A binder for this site on YtxJ, a bacillithiol system protein from Dyadobacter, had to satisfy several kinds of chemistry at once. Greasy methionines sat beside arginines, acids, histidines and loop backbone, and covering such polar groups costs energy unless they get new partners in place of water. The structures here were modeled, so every effect on binding should be read as a prediction rather than a measurement.

Target sequence: MNWITISSEAEVEDIFQSTDYSIIYKHSPRCMTSLMAYRQLKSEVNAASDVQIPIYIVDVIQNRRESMAIANSFGVEHESPQILVVKGGQCIYDASHEDVSLRESLASLN

Starting minibinder: GELEEFAAAFAAAKTNEERVEAILRALEVFHRKIMAGELTPAEIEEMRLSLEEARELVDDSDEDGWILRENFKSEQEFMRRRAQ

This is the structural model for those sequences.
């Protein structure tokens, strides 16, 4: 899996239009819960090198507009940290705060 | 300890920005103490409520307050789970 930084609303629209799975992680800098979630996700992503689903990261402070566009487009209440599994303009799975887990996100595909 | 240090820093703050920063630093410090196993559930609840009270005294409606709005909710949930 490869990390992709979201820095524009156009990128959010591209994800929304995609017919394939995407994972979106919303991260808040200076938040200890987000830092713990991000550390765990980085470890899990490195271990999942054979998984072909893109994982996007958005900074909810610096890219607030993009973060809110995700919530509006997929109809999922904005939280941070938050992970979403999306496909075909729909959110299939989401989890927030201490429940952020790549393993649980990938399990949602089954 | 850390709660008294927070209370002193918050009381000494002279601007809204300084009050916001005092809360953000306390969230970081309290989180580390909790993860280190240094606090009882009752102490965690006291810290959580003290931060909630302090938050009520802060204007977080502008762009400077956005970081507080994002981080406070998450850290209150972290503390609530451990104050049980």
């Amino acid at each position: 899996m490869n990390w992709i930084t979201i820095s524009s609303e156009a990128e959010v629209e591209d994800i929304f239009q995609s017919t394939d799975y995407s994972i979106i992680y919303k991260h808040s800098p200076r938040c200890m819960t987000s830092l713990m979630a991000y550390r765990q996700l980085k470890s899990e992503v490195n271990a999942a090198s054979d998984v072909q689903i893109p994982i996007y990261i958005v900074d909810v402070i610096q890219n607030r507009r993009e973060s809110m566009a995700i919530a509006n487009s997929f109809g999922v209440e904005h939280e941070s940290p938050q992970i979403l599994v999306v496909k075909g303009g729909q959110c299939i799975y989401d989890a927030s705060h201490e429940d952020v887990s790549l393993r649980e996100s990938l399990a949602s595909l089954n | 300890g850390e709660l008294e240090e927070f209370a002193a820093a918050f009381a000494a703050a002279k601007t809204n920005e300084e009050r916001v920063e005092a809360i953000l630093r306390a969230l970081e410090v309290f989180h580390r103490k909790i993860m280190a196993g240094e606090l009882t559930p009752a102490e965690i609840e006291e810290m959580r409520l003290s931060l909630e009270e302090a938050r009520e005294l802060v204007d977080d409606s502008d762009e400077d307050g956005w970081i507080l709005r994002e981080n406070f909710k998450s850290e209150q949930e972290f503390m609530r789970r451990r104050a049980q």

The 84-residue binder met the target with helices 2 and 4. Each mutant was made from, and compared with, the reference, meaning the best design up to that point.

## Mutant 1: E75M

E75M, in helix 4, underperformed the starting design by a wide margin in silico. The glutamate had hydrogen-bonded to the backbone of target M32 and T33 and to the T33 side chain. Methionine has similar reach but no carboxylate to accept those bonds, which probably explains why the mutant could not be placed reliably on the target.

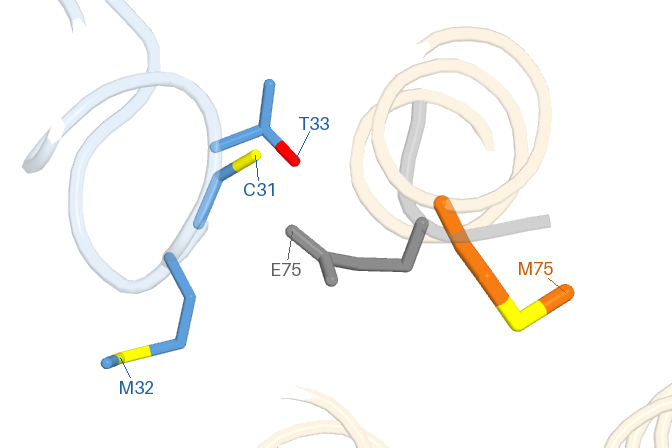
E75M overlaid on the reference pose, with the old side chain in gray, the new one in orange, and target C31, M32 and T33 in blue. Dashes in these pictures mark polar contacts in a single prediction; only those that persist from model to model count as bonds in the text.

## Mutant 2: N71H

In silico, N71H badly underperformed the reference. One helical turn before binder E75, the asparagine had hydrogen-bonded to target S28 and the P29 backbone while resting against C31. The mutant gave no trustworthy complex. Histidine is also polar, but its larger ring presumably could not reproduce the amide's geometry against this loop.

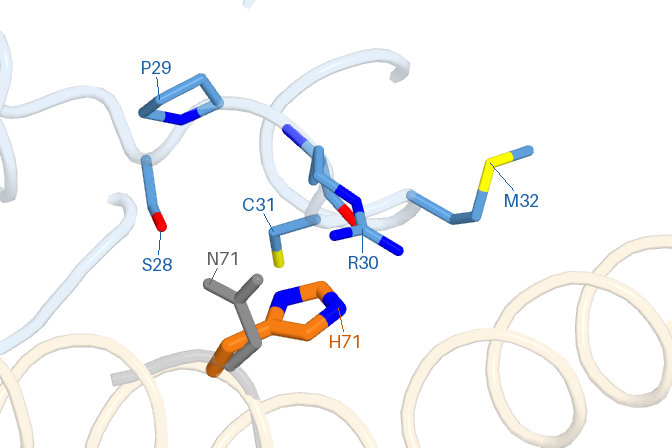
N71H superimposed on the reference pose, beside target S28, P29, R30, C31 and M32.

## Mutant 3: K73I

The helix 4 mutation K73I underperformed heavily in silico. Lysine had formed a salt bridge with target E79, and with isoleucine the binding mode became uncertain. A short, branched hydrocarbon offers an acid no partner, so the lost charge pair was the likely cause.

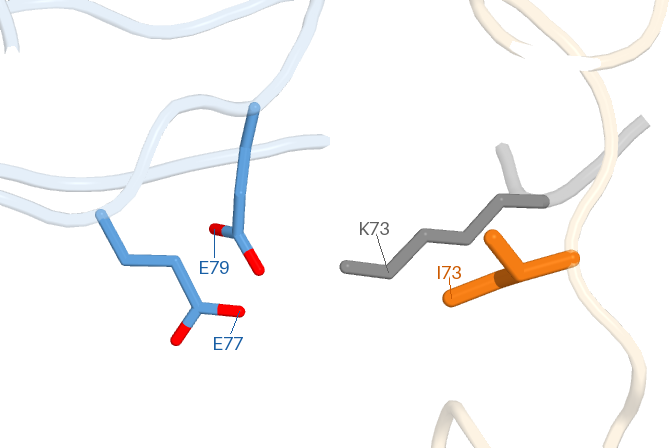
K73I laid onto the reference pose, with target E77 and E79.

## Mutant 4: R81Q

With R81Q, near the end of helix 4, the design greatly underperformed in silico. Arginine had lain against target E98 and formed salt bridges with both E98 and D99. No convincing complex emerged with glutamine, suggesting that a shorter, neutral side chain was a poor match for two adjacent acids.

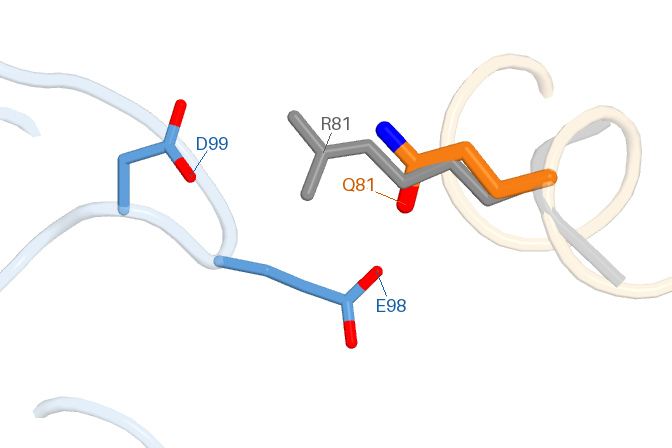
R81Q on the reference pose, next to target E98 and D99.

## Mutant 5: W66D

W66D, early in helix 4, underperformed severely in silico. The tryptophan had covered target I61 and R64 and hydrogen-bonded to the V60 backbone. Aspartate might in principle pair with that arginine, but no reliable arrangement was found. Losing the indole's broad surface, its NH donor, or both could account for this.

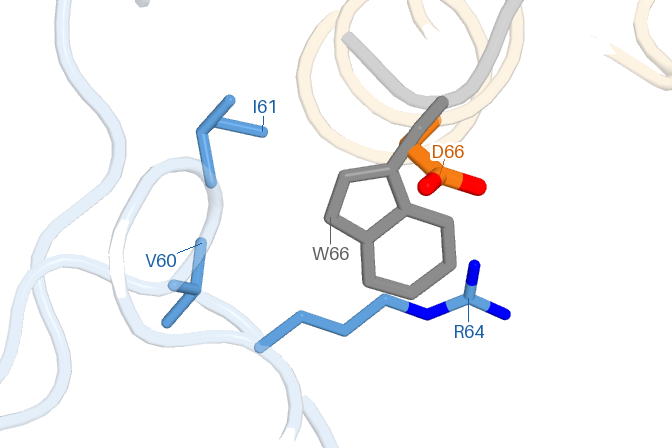
W66D overlaid on the reference pose, with target V60, I61 and R64.

## Mutant 6: W66F

W66F also underperformed by a large margin in silico, leaving the starting design as the reference. Phenylalanine kept an aromatic ring but could not donate a hydrogen bond to target V60, and the binder's placement was again uncertain. In this background, the bond or the larger ring seemed to matter.

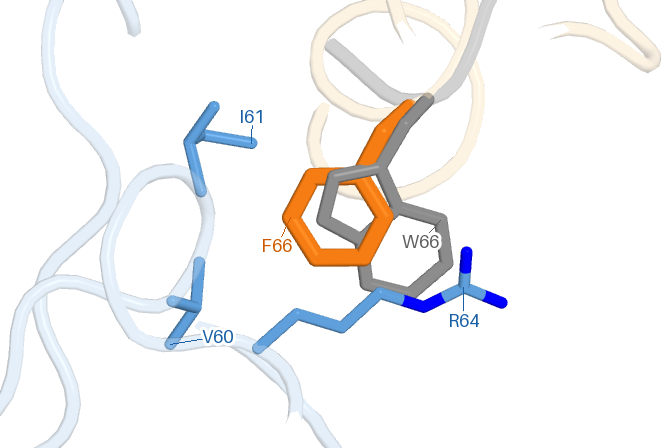
W66F superimposed on the reference pose, near target V60, I61 and R64.

## Mutant 7: M35E

M35E, in helix 2, outperformed the reference in silico and was carried forward. Methionine had packed against target M36, whereas glutamate only grazed it. Binder F78 now met M36 while binder H31 lost that contact, and binder W66 gave up its hydrogen bond to target V60.

Attraction to nearby target R39 may have helped, although no salt bridge appeared in this model. The rearranged packing around M36 was another possible cause.

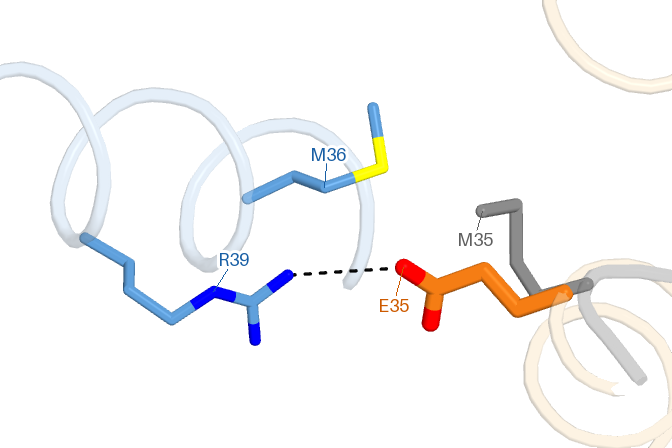
M35E with target M36 and R39.

## Mutant 8: R82N

Added to the M35E design, R82N strongly underperformed in silico. This arginine at the end of helix 4 had made a salt bridge with target E98, and the mutant lacked a well-defined binding mode. As at binder position 81, a long, positive side chain appeared to suit the acidic loop better than a neutral amide.

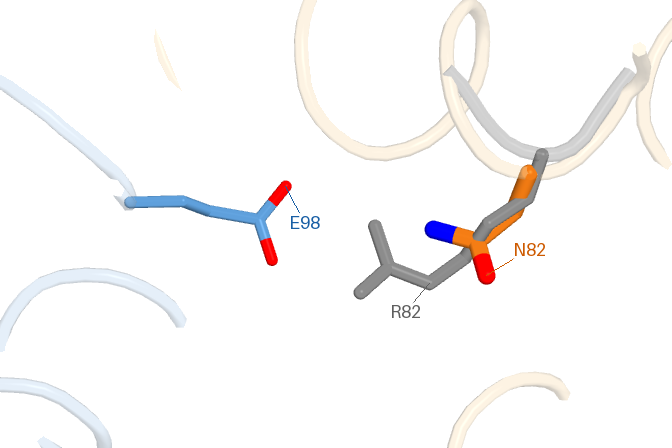
R82N laid onto the reference pose, beside target E98.

## Mutant 9: E21D

The helix 2 mutant E21D underperformed sharply in silico. Glutamate had paired with target R30, while aspartate yielded no dependable complex. The charge was unchanged and the side chain just one methylene shorter, which pointed to reach, though aspartate's weaker preference for helices may have contributed.

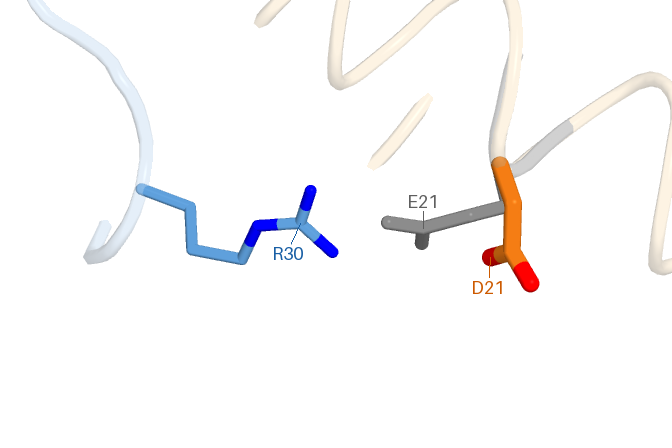
E21D on the reference pose, with target R30.

## Mutant 10: E53R

E53R roughly matched the reference in silico and was not kept. Neither residue at this helix 3 position made lasting contact with the target, which plausibly explains why a charge reversal was tolerated. Binder E75 gained packing against target M32, without evident benefit.

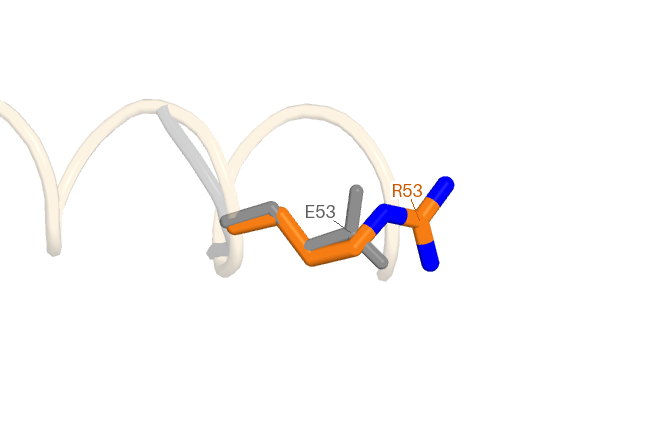
E53R, with no target residue close enough to draw.

## Mutant 11: E77I

In silico, E77I outperformed the reference and replaced it. The binder's glutamate, on helix 4, had had no steady partner, but isoleucine settled against target H97. Binder E75 also gained packing against target C31 and M32. A histidine ring offers a flat face to a hydrocarbon, so the gain probably came from turning an idle position into a nonpolar contact.

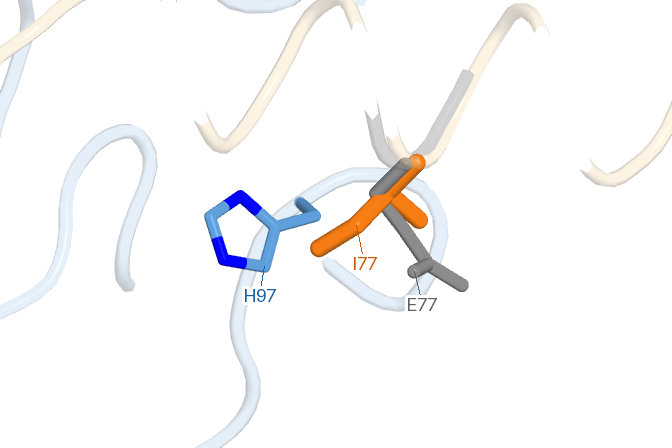
E77I beside target H97.

## Mutant 12: L27A

L27A, in helix 2, underperformed the new reference drastically in silico. Leucine had only brushed target M32, yet the alanine mutant could not be positioned with confidence. So slight a contact did not explain the result. The leucine may instead have supported the binder's own helical packing.

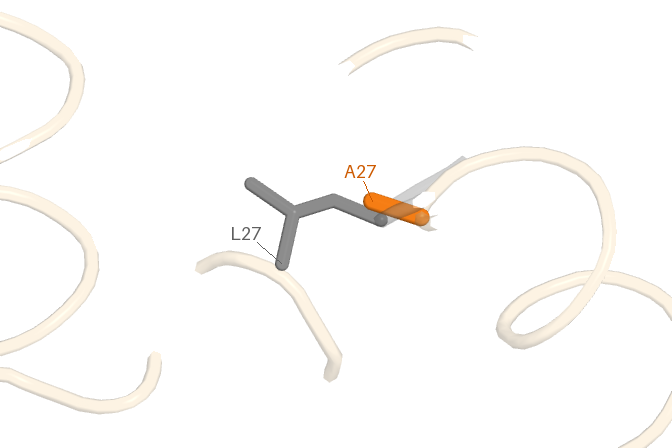
L27A overlaid on the reference pose, with no target residue near enough to show.

## Mutant 13: E63R

E63R, at the start of helix 4, outperformed in silico and joined M35E+E77I in the reference. Glutamate had made no lasting target contact, and arginine merely skimmed target I61. Elsewhere, binder N71 gained packing against target R30 and a hydrogen bond to the C31 backbone, while binder F78 and R81 stopped packing against target M36 and E98, respectively. These mixed changes gave no clear explanation, and the benefit may have been indirect.

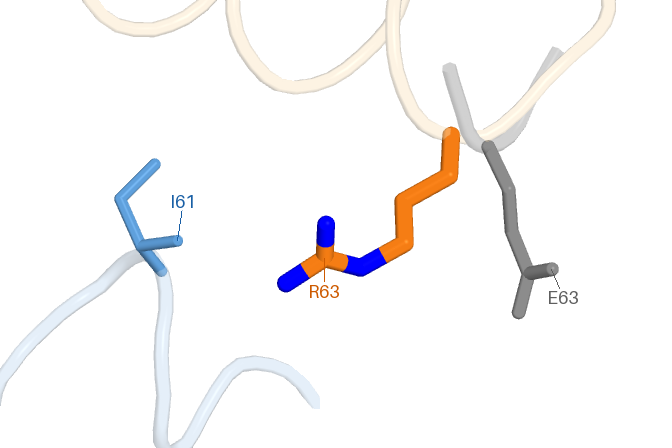
E63R near target I61.

## Mutant 14: W66G

W66G performed about level with the reference in silico and was not adopted. Tryptophan had been leaning on target R64, whereas glycine hardly reached I61. Binder E35 gained a salt bridge with target R39, and binder R81 regained packing against E98. Binder N71 traded its new contacts for a bond to the target's P29 backbone, and binder E70 lost packing against H78.

Since removing the side chain was tolerated, W66D and W66F could not mean that tryptophan was always required. Those mutations had been made in the starting design, where the indole still bonded to target V60. The intervening mutations had perhaps made the interface less dependent on it.

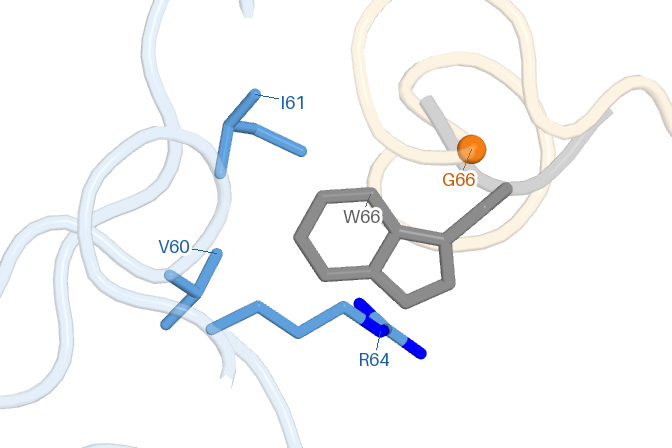
W66G with target V60, I61 and R64.

## Mutant 15: E70P

E70P produced a design that far underperformed in silico. The glutamate had nestled against target V60, I61 and H78 and hydrogen-bonded to H78. No credible complex remained with proline, which lacks both the carboxylate and a backbone NH. Lost contacts and distortion of helix 4 were both plausible, and this mutant could not separate them.

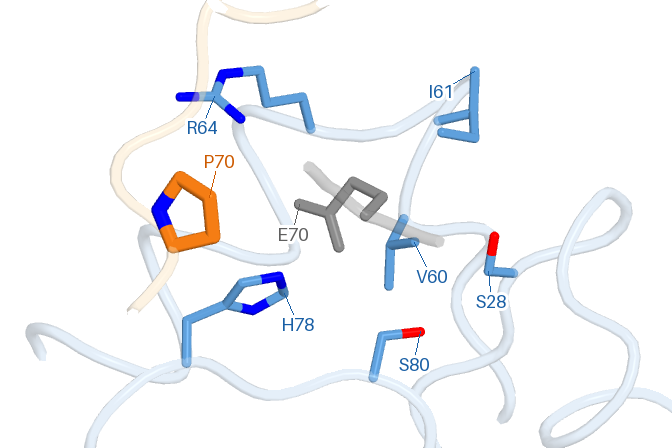
E70P superimposed on the reference pose, among target S28, V60, I61, R64, H78 and S80.

## Mutant 16: F78Y

In silico, F78Y on helix 4 was on a par with the reference, which stayed in place. Phenylalanine had lightly touched target T33 and E98. Tyrosine packed against target M36, but binder N71 lost its packing against R30. The changes may have offset each other, or simply mattered little.

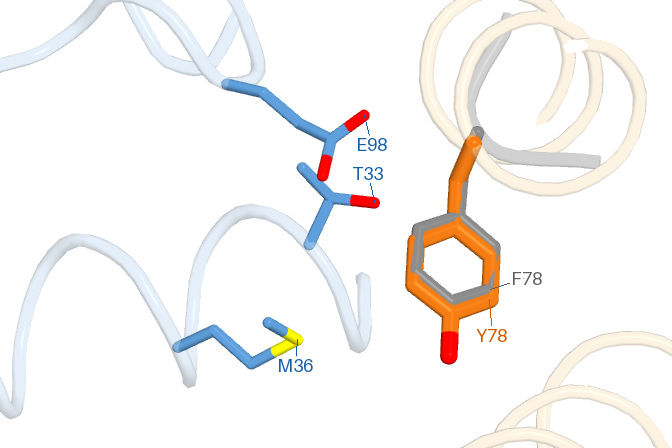
F78Y with target T33, M36 and E98.

## Mutant 17: L3A

L3A outperformed the reference in silico and was retained. Neither leucine nor alanine at this helix 1 position had a steady target contact, so direct interactions did not explain the gain. Binder K73 picked up packing against target H97, possibly through a small adjustment of the helical bundle.

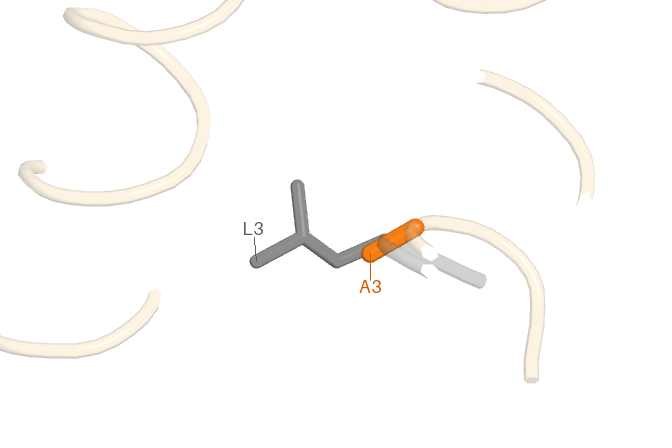
L3A, with no target residue within drawing range.

## Mutant 18: E35Q

E35Q underperformed in silico, so glutamate stayed. Both side chains packed against target M36. Binder N71, however, lost its hydrogen bond to target S28, and binder E75 its packing against C31 and M32, although binder R81 regained packing against E98. Glutamate had now fared better than two neutral residues, methionine and glutamine, consistent with a preference for negative charge near target R39.

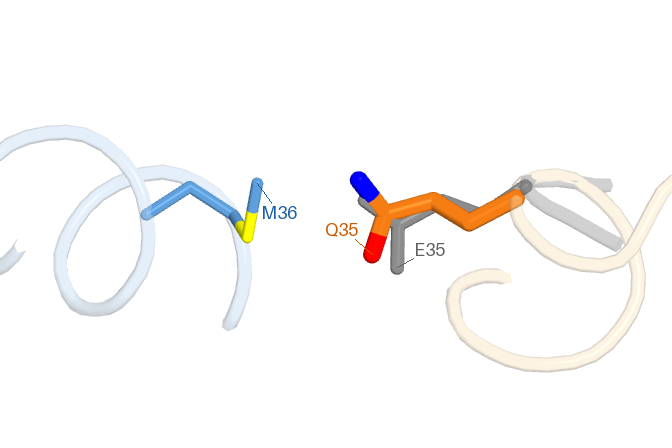
E35Q beside target M36.

## The final design

The best design was L3A+M35E+E63R+E77I, which far outperformed the starting binder in silico and had a confidently predicted interface.

Final sequence: GEAEEFAAAFAAAKTNEERVEAILRALEVFHRKIEAGELTPAEIEEMRLSLEEARELVDDSDRDGWILRENFKSEQIFMRRRAQ

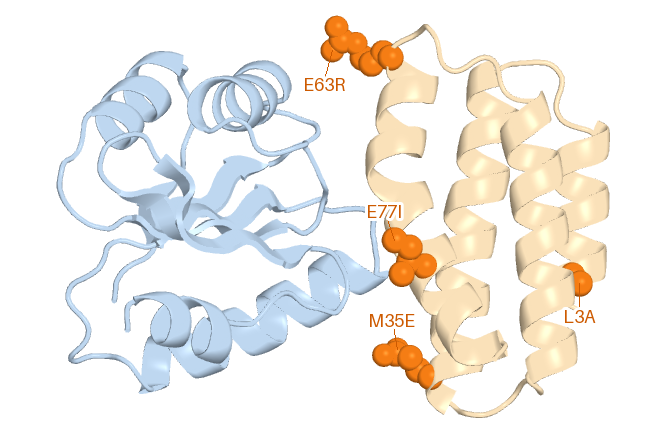
The whole final complex, with the target in pale blue, the binder in pale orange, and side chains that differ from the start as orange spheres.

## What this target wants

The predictions favored a precise polar center on binder helix 4. That meant glutamate at 75 for the backbone of target M32 and T33, a compact asparagine at 71 for the S28 to C31 loop, and glutamate at 70 for H78 and S80. Binder S74 also hydrogen-bonded to target H97, but was never varied.

Around that center, the models preferred long, complementary charges: binder E21 for target R30, binder K73 for target E79, and binder R81 and R82 for the acidic loop around E98. They also favored isoleucine at binder position 77 against target H97, and an acid at 35 near target M36 and R39. Arginine at binder position 63 and alanine at 3 helped for less obvious reasons.

The changes to avoid, on these predictions, were neutralizing or shortening the salt-bridging residues, replacing the central hydrogen-bonding groups, putting proline in the middle of helix 4, and trimming binder L27 despite its minimal target contact. Binder W66 was best judged in context, since replacing it was costly in the starting design while glycine was tolerated in a later one.